# Fitting a nanobody to a YodL-like protein

A surface that mixes aromatic rings, charged side chains and exposed backbone poses a chemical problem: a binder must cover the greasy parts without leaving buried polar groups unpaired. Here that surface belongs to a YodL-like protein from Bacillaceae, and the binder is a nanobody. All structures and binding verdicts below come from computation, not experiment.

Target sequence: MVRLWGKKMWMAKRVYEAVIFQTPRFGETKGYRQVCRITVTAADHREALSTLYRMFNVADLMPKNCQARFMGTGDIVLIDEGRKGQTYYRLCPDGWKPVERQRVC

Starting nanobody: QVQLVQSGGGLVQAGGSLRLSCAASVRGSSIQSMGWYRQAPGKQRELVADITSDGNTNYADSGKGRFTISRDNAKNTVYLQMNRLKPEDTAVYYCHALVFTSPFEGAWGQGTQVTVSS

Modelled complex:
Amino acid sequence: MVRLWGKKMWMAKRVYEAVIFQTPRFGETKGYRQVCRITVTAADHREALSTLYRMFNVADLMPKNCQARFMGTGDIVLIDEGRKGQTYYRLCPDGWKPVERQRVC
Amino acid sequence: QVQLVQSGGGLVQAGGSLRLSCAASVRGSSIQSMGWYRQAPGKQRELVADITSDGNTNYADSGKGRFTISRDNAKNTVYLQMNRLKPEDTAVYYCHALVFTSPFEGAWGQGTQVTVSS
Repeated sequence: MVRLWGKKMWMAKRVYEAVIFQTPRFGETKGYRQVCRITVTAADHREALSTLYRMFNVADLMPKNCQARFMGTGDIVLIDEGRKGQTYYRLCPDGWKPVERQRVC
Repeated sequence: QVQLVQSGGGLVQAGGSLRLSCAASVRGSSIQSMGWYRQAPGKQRELVADITSDGNTNYADSGKGRFTISRDNAKNTVYLQMNRLKPEDTAVYYCHALVFTSPFEGAWGQGTQVTVSS
């Protein structure tokens, strides 16, 4: 008799440092400022960004020490991996897209 | 794939009101946010307002205080109530949805003309 074995997809979680940038007013395309620095535990950048989006859109999960709007289109997240590099993502209408650092300043 | 079907719009005198509707074909929680963009002739498409599945709203300055976005989760439908309309609000209005896939992708409605006469 063949038994069906459970297949676990084990994905090691990491702690990422993330920095949230927002413009002073919603819908602007420049003038980004840092509004929050936080850690997130995730398996990769995709999971980290999804976790941060939820965290910044559920009031009870929102960091109280940050002056951030609910996360939305146009916002930028830096995932800071130190020596491994820094990757900036902007939430565009078609999803999270990597952006160059110059677009943050 | 998510399909967005818009309704509403048309011609209205300045100071009037219109309500736009946008229904999404996808059931369940895969839609993370919905919103409205607009594009006037010769201009770039600009964000007007958005609303998340949790009901959080954002408004661009152009319609702030005059426009209200709302969502009926049971119908997967978003509405834009536009009050005190001005001729500069004349544009094609596009519904947009941000959909959780891997991790997010966008969908657009067909567009609806709003014309505000002076």

Numbering runs sequentially along each chain, not by an antibody scheme. Residues belong to the nanobody unless marked as the target's, and CDR1 to CDR3 are its binding loops. Each variant is compared with the parent sequence, the best design so far.

## Around target N57 and P93

Q: In CDR2, T52 rests against target N57, while N56 hydrogen-bonds to that residue and touches target F70. In CDR3, G106 grazes target P93 and D94. What do T52N, N56H and G106R do together?

A: They bring a large predicted loss, with no reliable model of the complex. Disrupted hydrogen bonds or crowding by arginine could be responsible, but the effects cannot be separated.

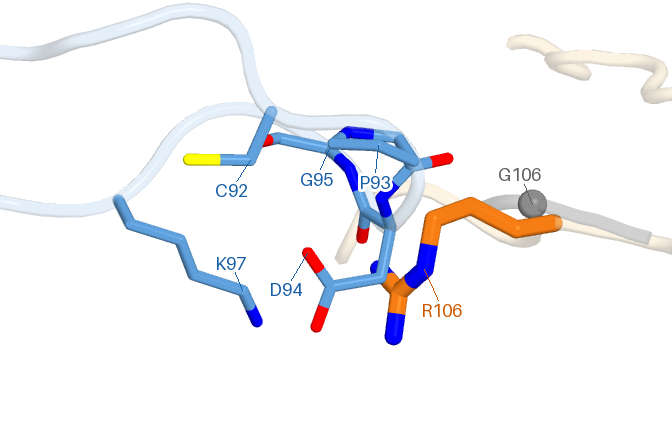
G106R, overlaid on the parent pose near target P93, D94 and K97, with the old residue gray, the new one orange and target residues blue. In every panel, a dashed line is a polar contact in that particular model; the description keeps to bonds found in a majority of the models.

Q: What if T52W alone replaces the threonine beside target N57?

A: The variant scores far below the parent sequence and cannot be placed with confidence. Tryptophan's double ring is probably too large for the space.

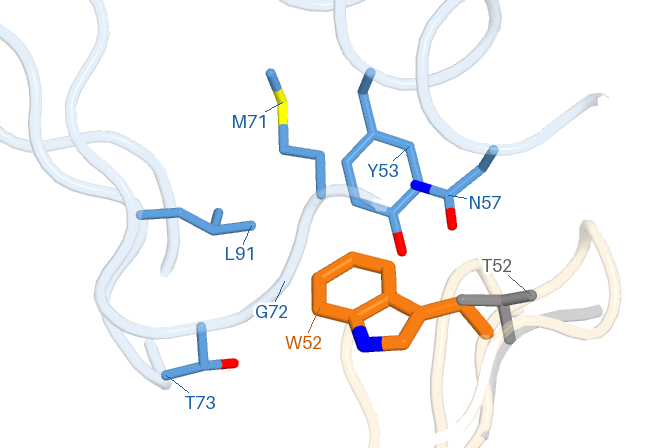
T52W, overlaid on the parent pose near target Y53, N57 and T73.

Q: P103 lies against target R46, and G106 skims target P93 and D94. How do P103L and G106D fare?

A: Predicted binding is much weaker, and the pose is uncertain. Proline restricts a backbone while glycine permits unusual bends, so replacing both may reshape CDR3. The aspartate might also repel target D94.

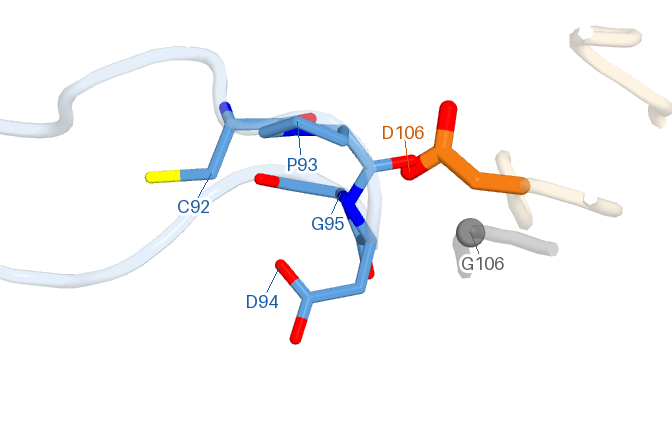
G106D beside target C92, P93, D94 and G95.

## Around target F26

Q: D50 leans on the ring of target F26. What follows from shortening it with D50S?

A: The prediction is essentially unchanged, and the parent sequence stays. Serine hardly reaches target F26, and N56 loses its hydrogen bond to the side chain of target N57. Neither contact appears decisive here.

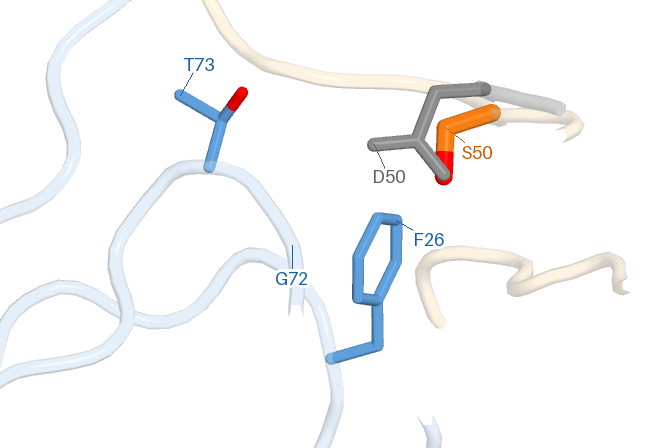
D50S near target F26, G72 and T73.

Q: T52 touches target N57, and L98 meets target L91. What is the effect of T52D with L98Y?

A: The predicted effect is negative. Y98 contacts target T73, L91 and P93 and hydrogen-bonds to the backbone of target C92. The pose shifts, bringing D52 against target F26 and Q32 against target N57. Meanwhile, N56 loses its hydrogen bonds to target N57, and S102 its bond to target R46. These losses may outweigh the new contacts.

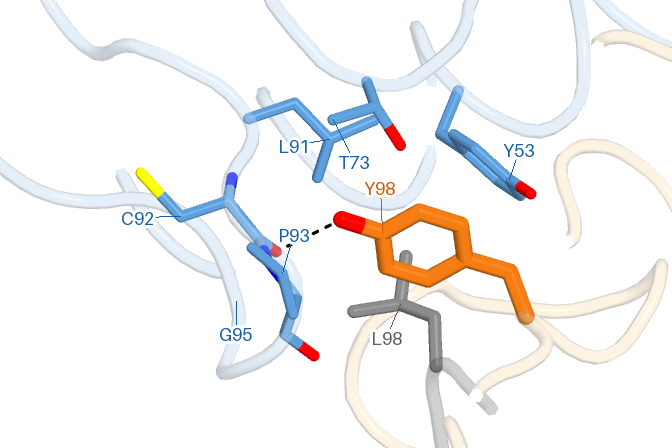
L98Y among target T73, L91, C92 and P93.

Q: N58 also sits against target F26. How does N58H compare?

A: It gives a predicted gain and joins the parent sequence. Histidine keeps the contact with target F26, reaches target F70 and hydrogen-bonds to its backbone, although D50 loosens from target F26. A ring with polar nitrogens plausibly suits a spot offering both aromatic surface and exposed backbone.

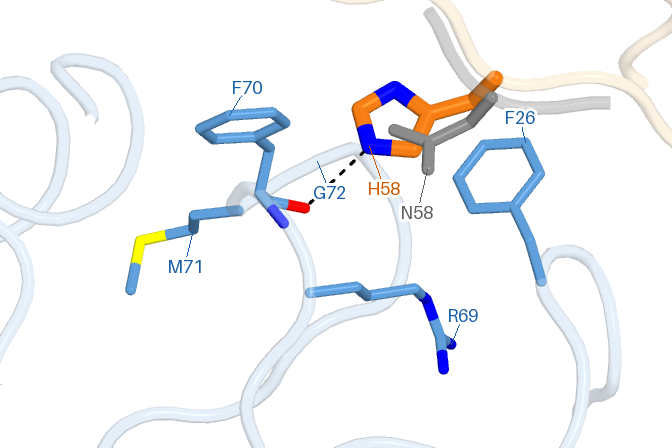
N58H with target F26, F70 and M71.

## The target helix and neighboring strands

Q: Q32 contacts target Y53, D54 brushes target N57 and V58, and S102 has no consistent partner in this parent sequence. What happens with Q32I, D54G and S102D?

A: The variant scores above the parent sequence, and all three replacements carry forward. I32 rests on target Y53, G54 makes no lasting contact, and D102 just reaches target K8 and R46. A greasier partner for tyrosine and an acid near positive charges could both help, but neither is tested alone.

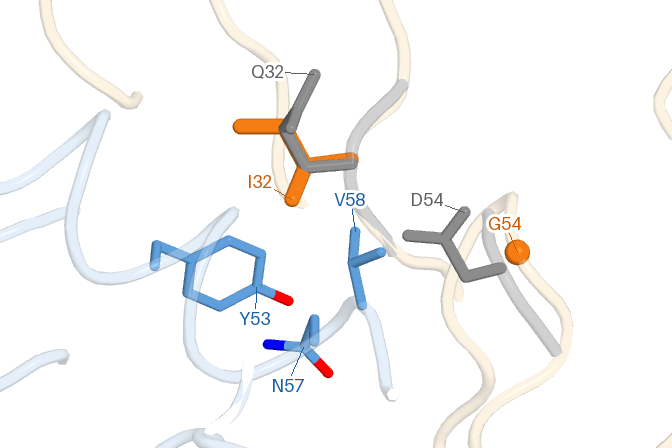
Q32I and D54G near target Y53, N57 and V58.

Q: F100 makes only glancing contact with target S50. What does F100I do?

A: It is predicted to weaken binding. I100 finds no regular partner, and F104 loses contact with target S50. The ring at position 100 may therefore support the loop that positions F104.

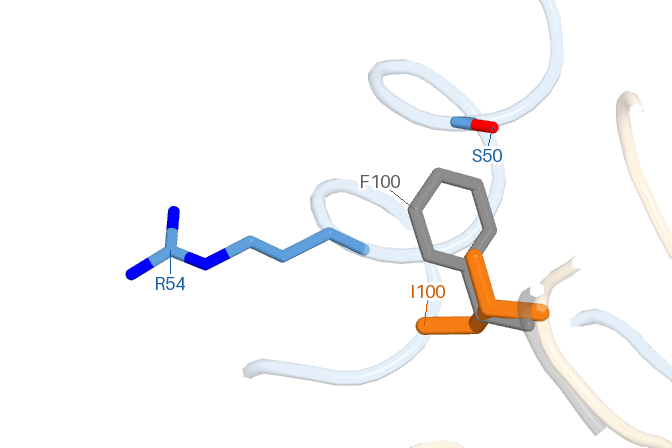
F100I near target S50 and R54.

Q: L98 meets target L91, while E105 lies at the fringe of target P93 and D94. Where do L98Q and E105D leave the design?

A: It scores far below the parent sequence, without a dependable pose. Putting a polar amide into a contact between leucines is a likely cost, though the shorter acid may contribute.

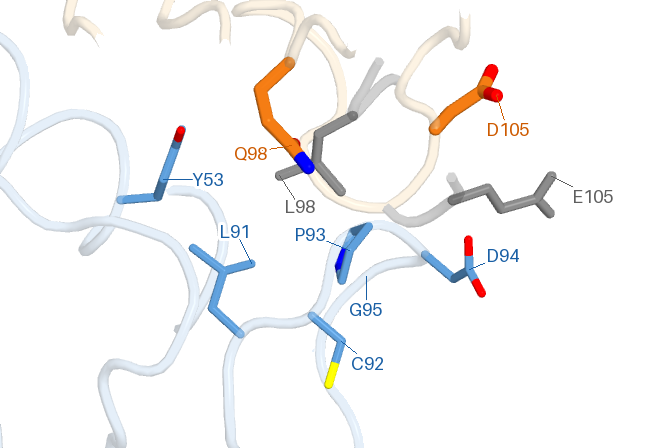
L98Q and E105D near target L91, P93 and D94.

Q: V99 has no stable contact with the target, and P103 rests against target R46. What comes of V99I with P103S?

A: The pair is predicted to strengthen binding, and both enter the parent sequence. I99 still lacks a target partner, but the backbone of S103 hydrogen-bonds to that of target W96. Serine has the backbone NH that proline lacks, and more freedom, which may allow this pairing. An indirect contribution from I99 remains possible.

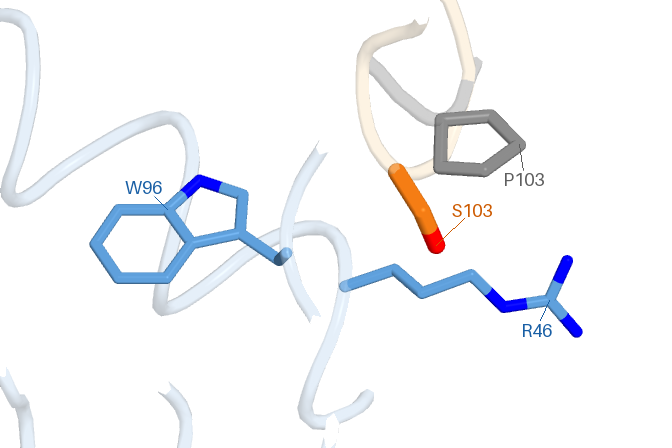
P103S with target R46 and W96.

## The CDR2 strand and target R46

Q: N56 hydrogen-bonds to the backbone and side chain of target N57 and touches target F70. D102 now forms a salt bridge with target R46. How do N56T and D102S fare?

A: The predicted loss is large. T56 keeps the backbone bond and the contact with target F70, but not the side-chain bond. S102 touches target R46 without pairing charges, and L47 parts from target T73. Since the D50S variant loses the same side-chain bond at no clear cost, the salt bridge is the stronger suspect.

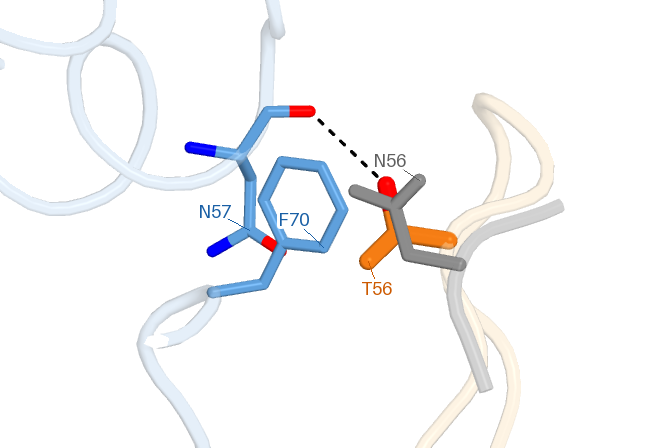
N56T beside target N57 and F70.

Q: Y59 only skirts target F26. What is the effect of Y59L?

A: Predicted binding is about the same, so tyrosine stays. Leucine is just as marginal to target F26, suggesting that this side chain adds little to the interface.

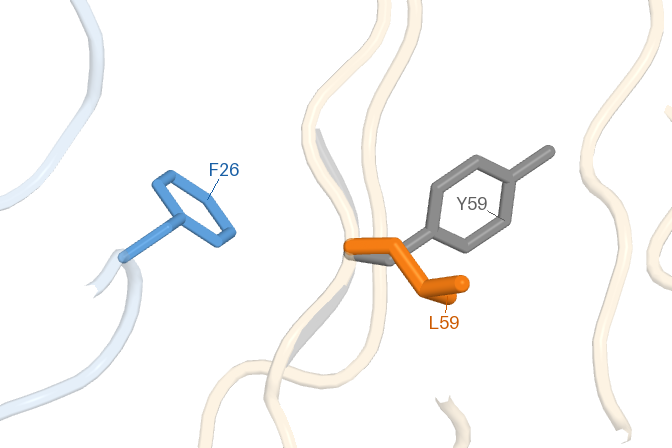
Y59L near target F26.

## CDR3 from base to tip

Q: F100 grazes target S50, and G106 lightly meets target P93 and D94. What do F100H and G106F bring?

A: The predicted effect is strongly negative. H100 still grazes target S50, and F106 presses against target P93 and D94. However, D102 loses its salt bridge, S103 its backbone bond and F104 its contact with target Y53, while D61 nears the like charge of target E28. Bulk at position 106 may displace the loop, though H100 could also unsettle it.

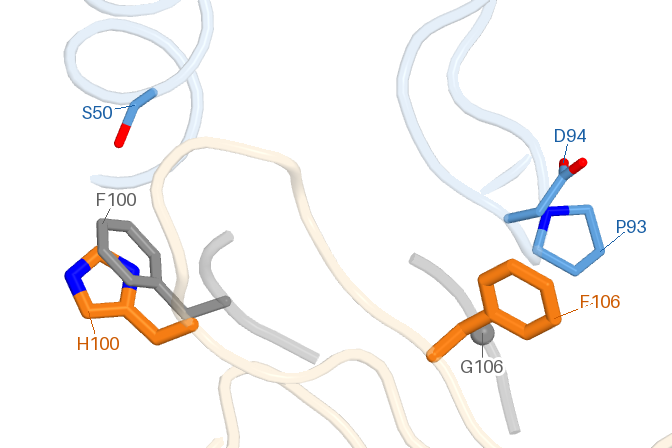
G106F and F100H with target S50, P93 and D94.

Q: D102 pairs with target R46, S103 bonds to the backbone of target W96, and G106 borders target P93 and D94. What happens with D102Q, S103F and G106H?

A: The variant scores far below the parent sequence and adopts a different pose. Q102 has no consistent partner, F103 brushes target Y53, and H106 contacts target N57 and F70, hydrogen-bonding to the former. These contacts apparently cannot compensate for the lost CDR3 arrangement.

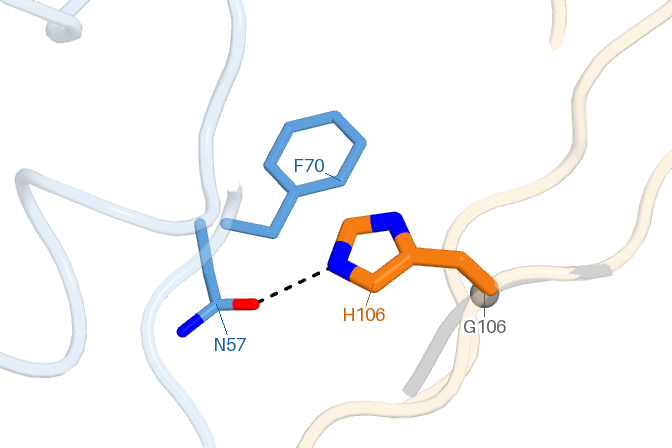
G106H near target N57 and F70, with the parent nanobody overlaid on the new pose.

Q: L98 lies against target L91. How does L98M compare?

A: It scores about level, and leucine is retained. Methionine touches both target L91 and P93, so another nonpolar chain of similar size seems to serve equally well.

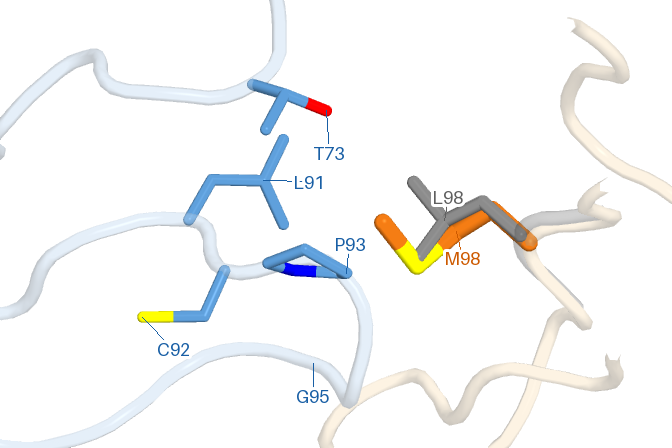
L98M among target T73, L91 and P93.

Q: N56 engages target N57 and F70, S103 pairs with target W96, and G106 skims target P93 and D94. What results from N56T, S103W and G106T?

A: Predicted binding is far weaker, with no trustworthy pose to explain why. Larger side chains may distort CDR3, and threonine may fit target N57 less well.

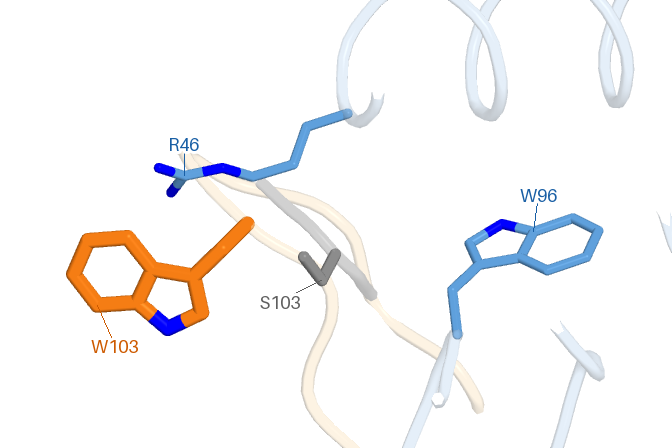
S103W, overlaid on the parent pose near target R46 and W96.

Q: D50 lightly touches target F26 and T73, while F104 nestles among target S50, Y53 and W96. What do D50N and F104D do?

A: They cause a large predicted loss and leave the pose unresolved. Because position 50 tolerates serine in an earlier variant, F104D is the likelier cause: it puts a charge where a ring meets aromatic neighbors.

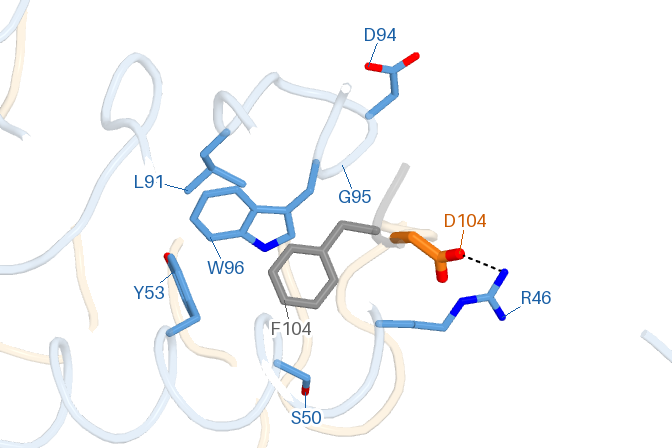
F104D among target S50, Y53, L91 and W96.

## The whole interface

The best design carries Q32I, D54G, N58H, V99I, S102D and P103S, and its predicted binding is far stronger than that of the starting nanobody.

Final sequence: QVQLVQSGGGLVQAGGSLRLSCAASVRGSSIISMGWYRQAPGKQRELVADITSGGNTHYADSGKGRFTISRDNAKNTVYLQMNRLKPEDTAVYYCHALIFTDSFEGAWGQGTQVTVSS

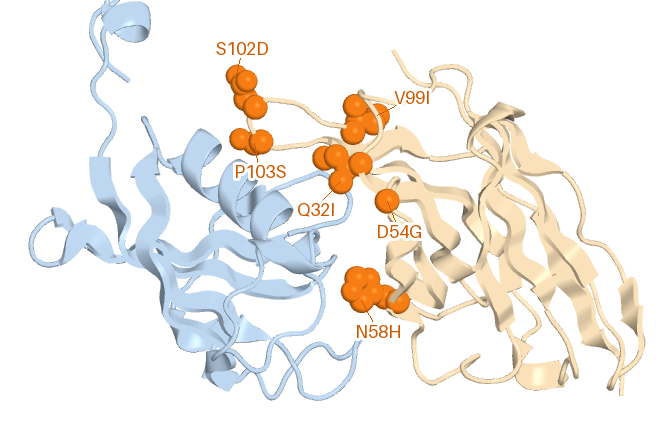
The final complex, with the target pale blue, the nanobody pale orange and side chains that differ from the start as orange spheres.

The predictions favor nonpolar cover for the target's hydrophobic surface: I32 on target Y53, F104 against target Y53 and W96, and leucine or methionine at position 98 beside target L91. In the framework, Y37 and W108 meet target P93 and L47 meets target F26 and T73, though no variant tests them.

They also favor polar groups with matching partners. N56 hydrogen-bonds to target N57, and H58 combines aromatic contact with a bond to the backbone of target F70. An acid at position 102 pairs with target R46, and serine at 103 allows backbone pairing with target W96. The untested D61 and H96 engage target R25 and P93, respectively. Of the retained replacements, only N58H shows its predicted benefit in isolation.

The predictions disfavor tryptophan at position 52 and isoleucine at 100. Less directly, they argue against polar groups at 98 and an acid at 104. Every variant that replaces G106 scores far lower, always alongside other replacements, so glycine is the prudent choice there. Overall, they favor adding contacts only where the existing pose and CDR3 pairings survive.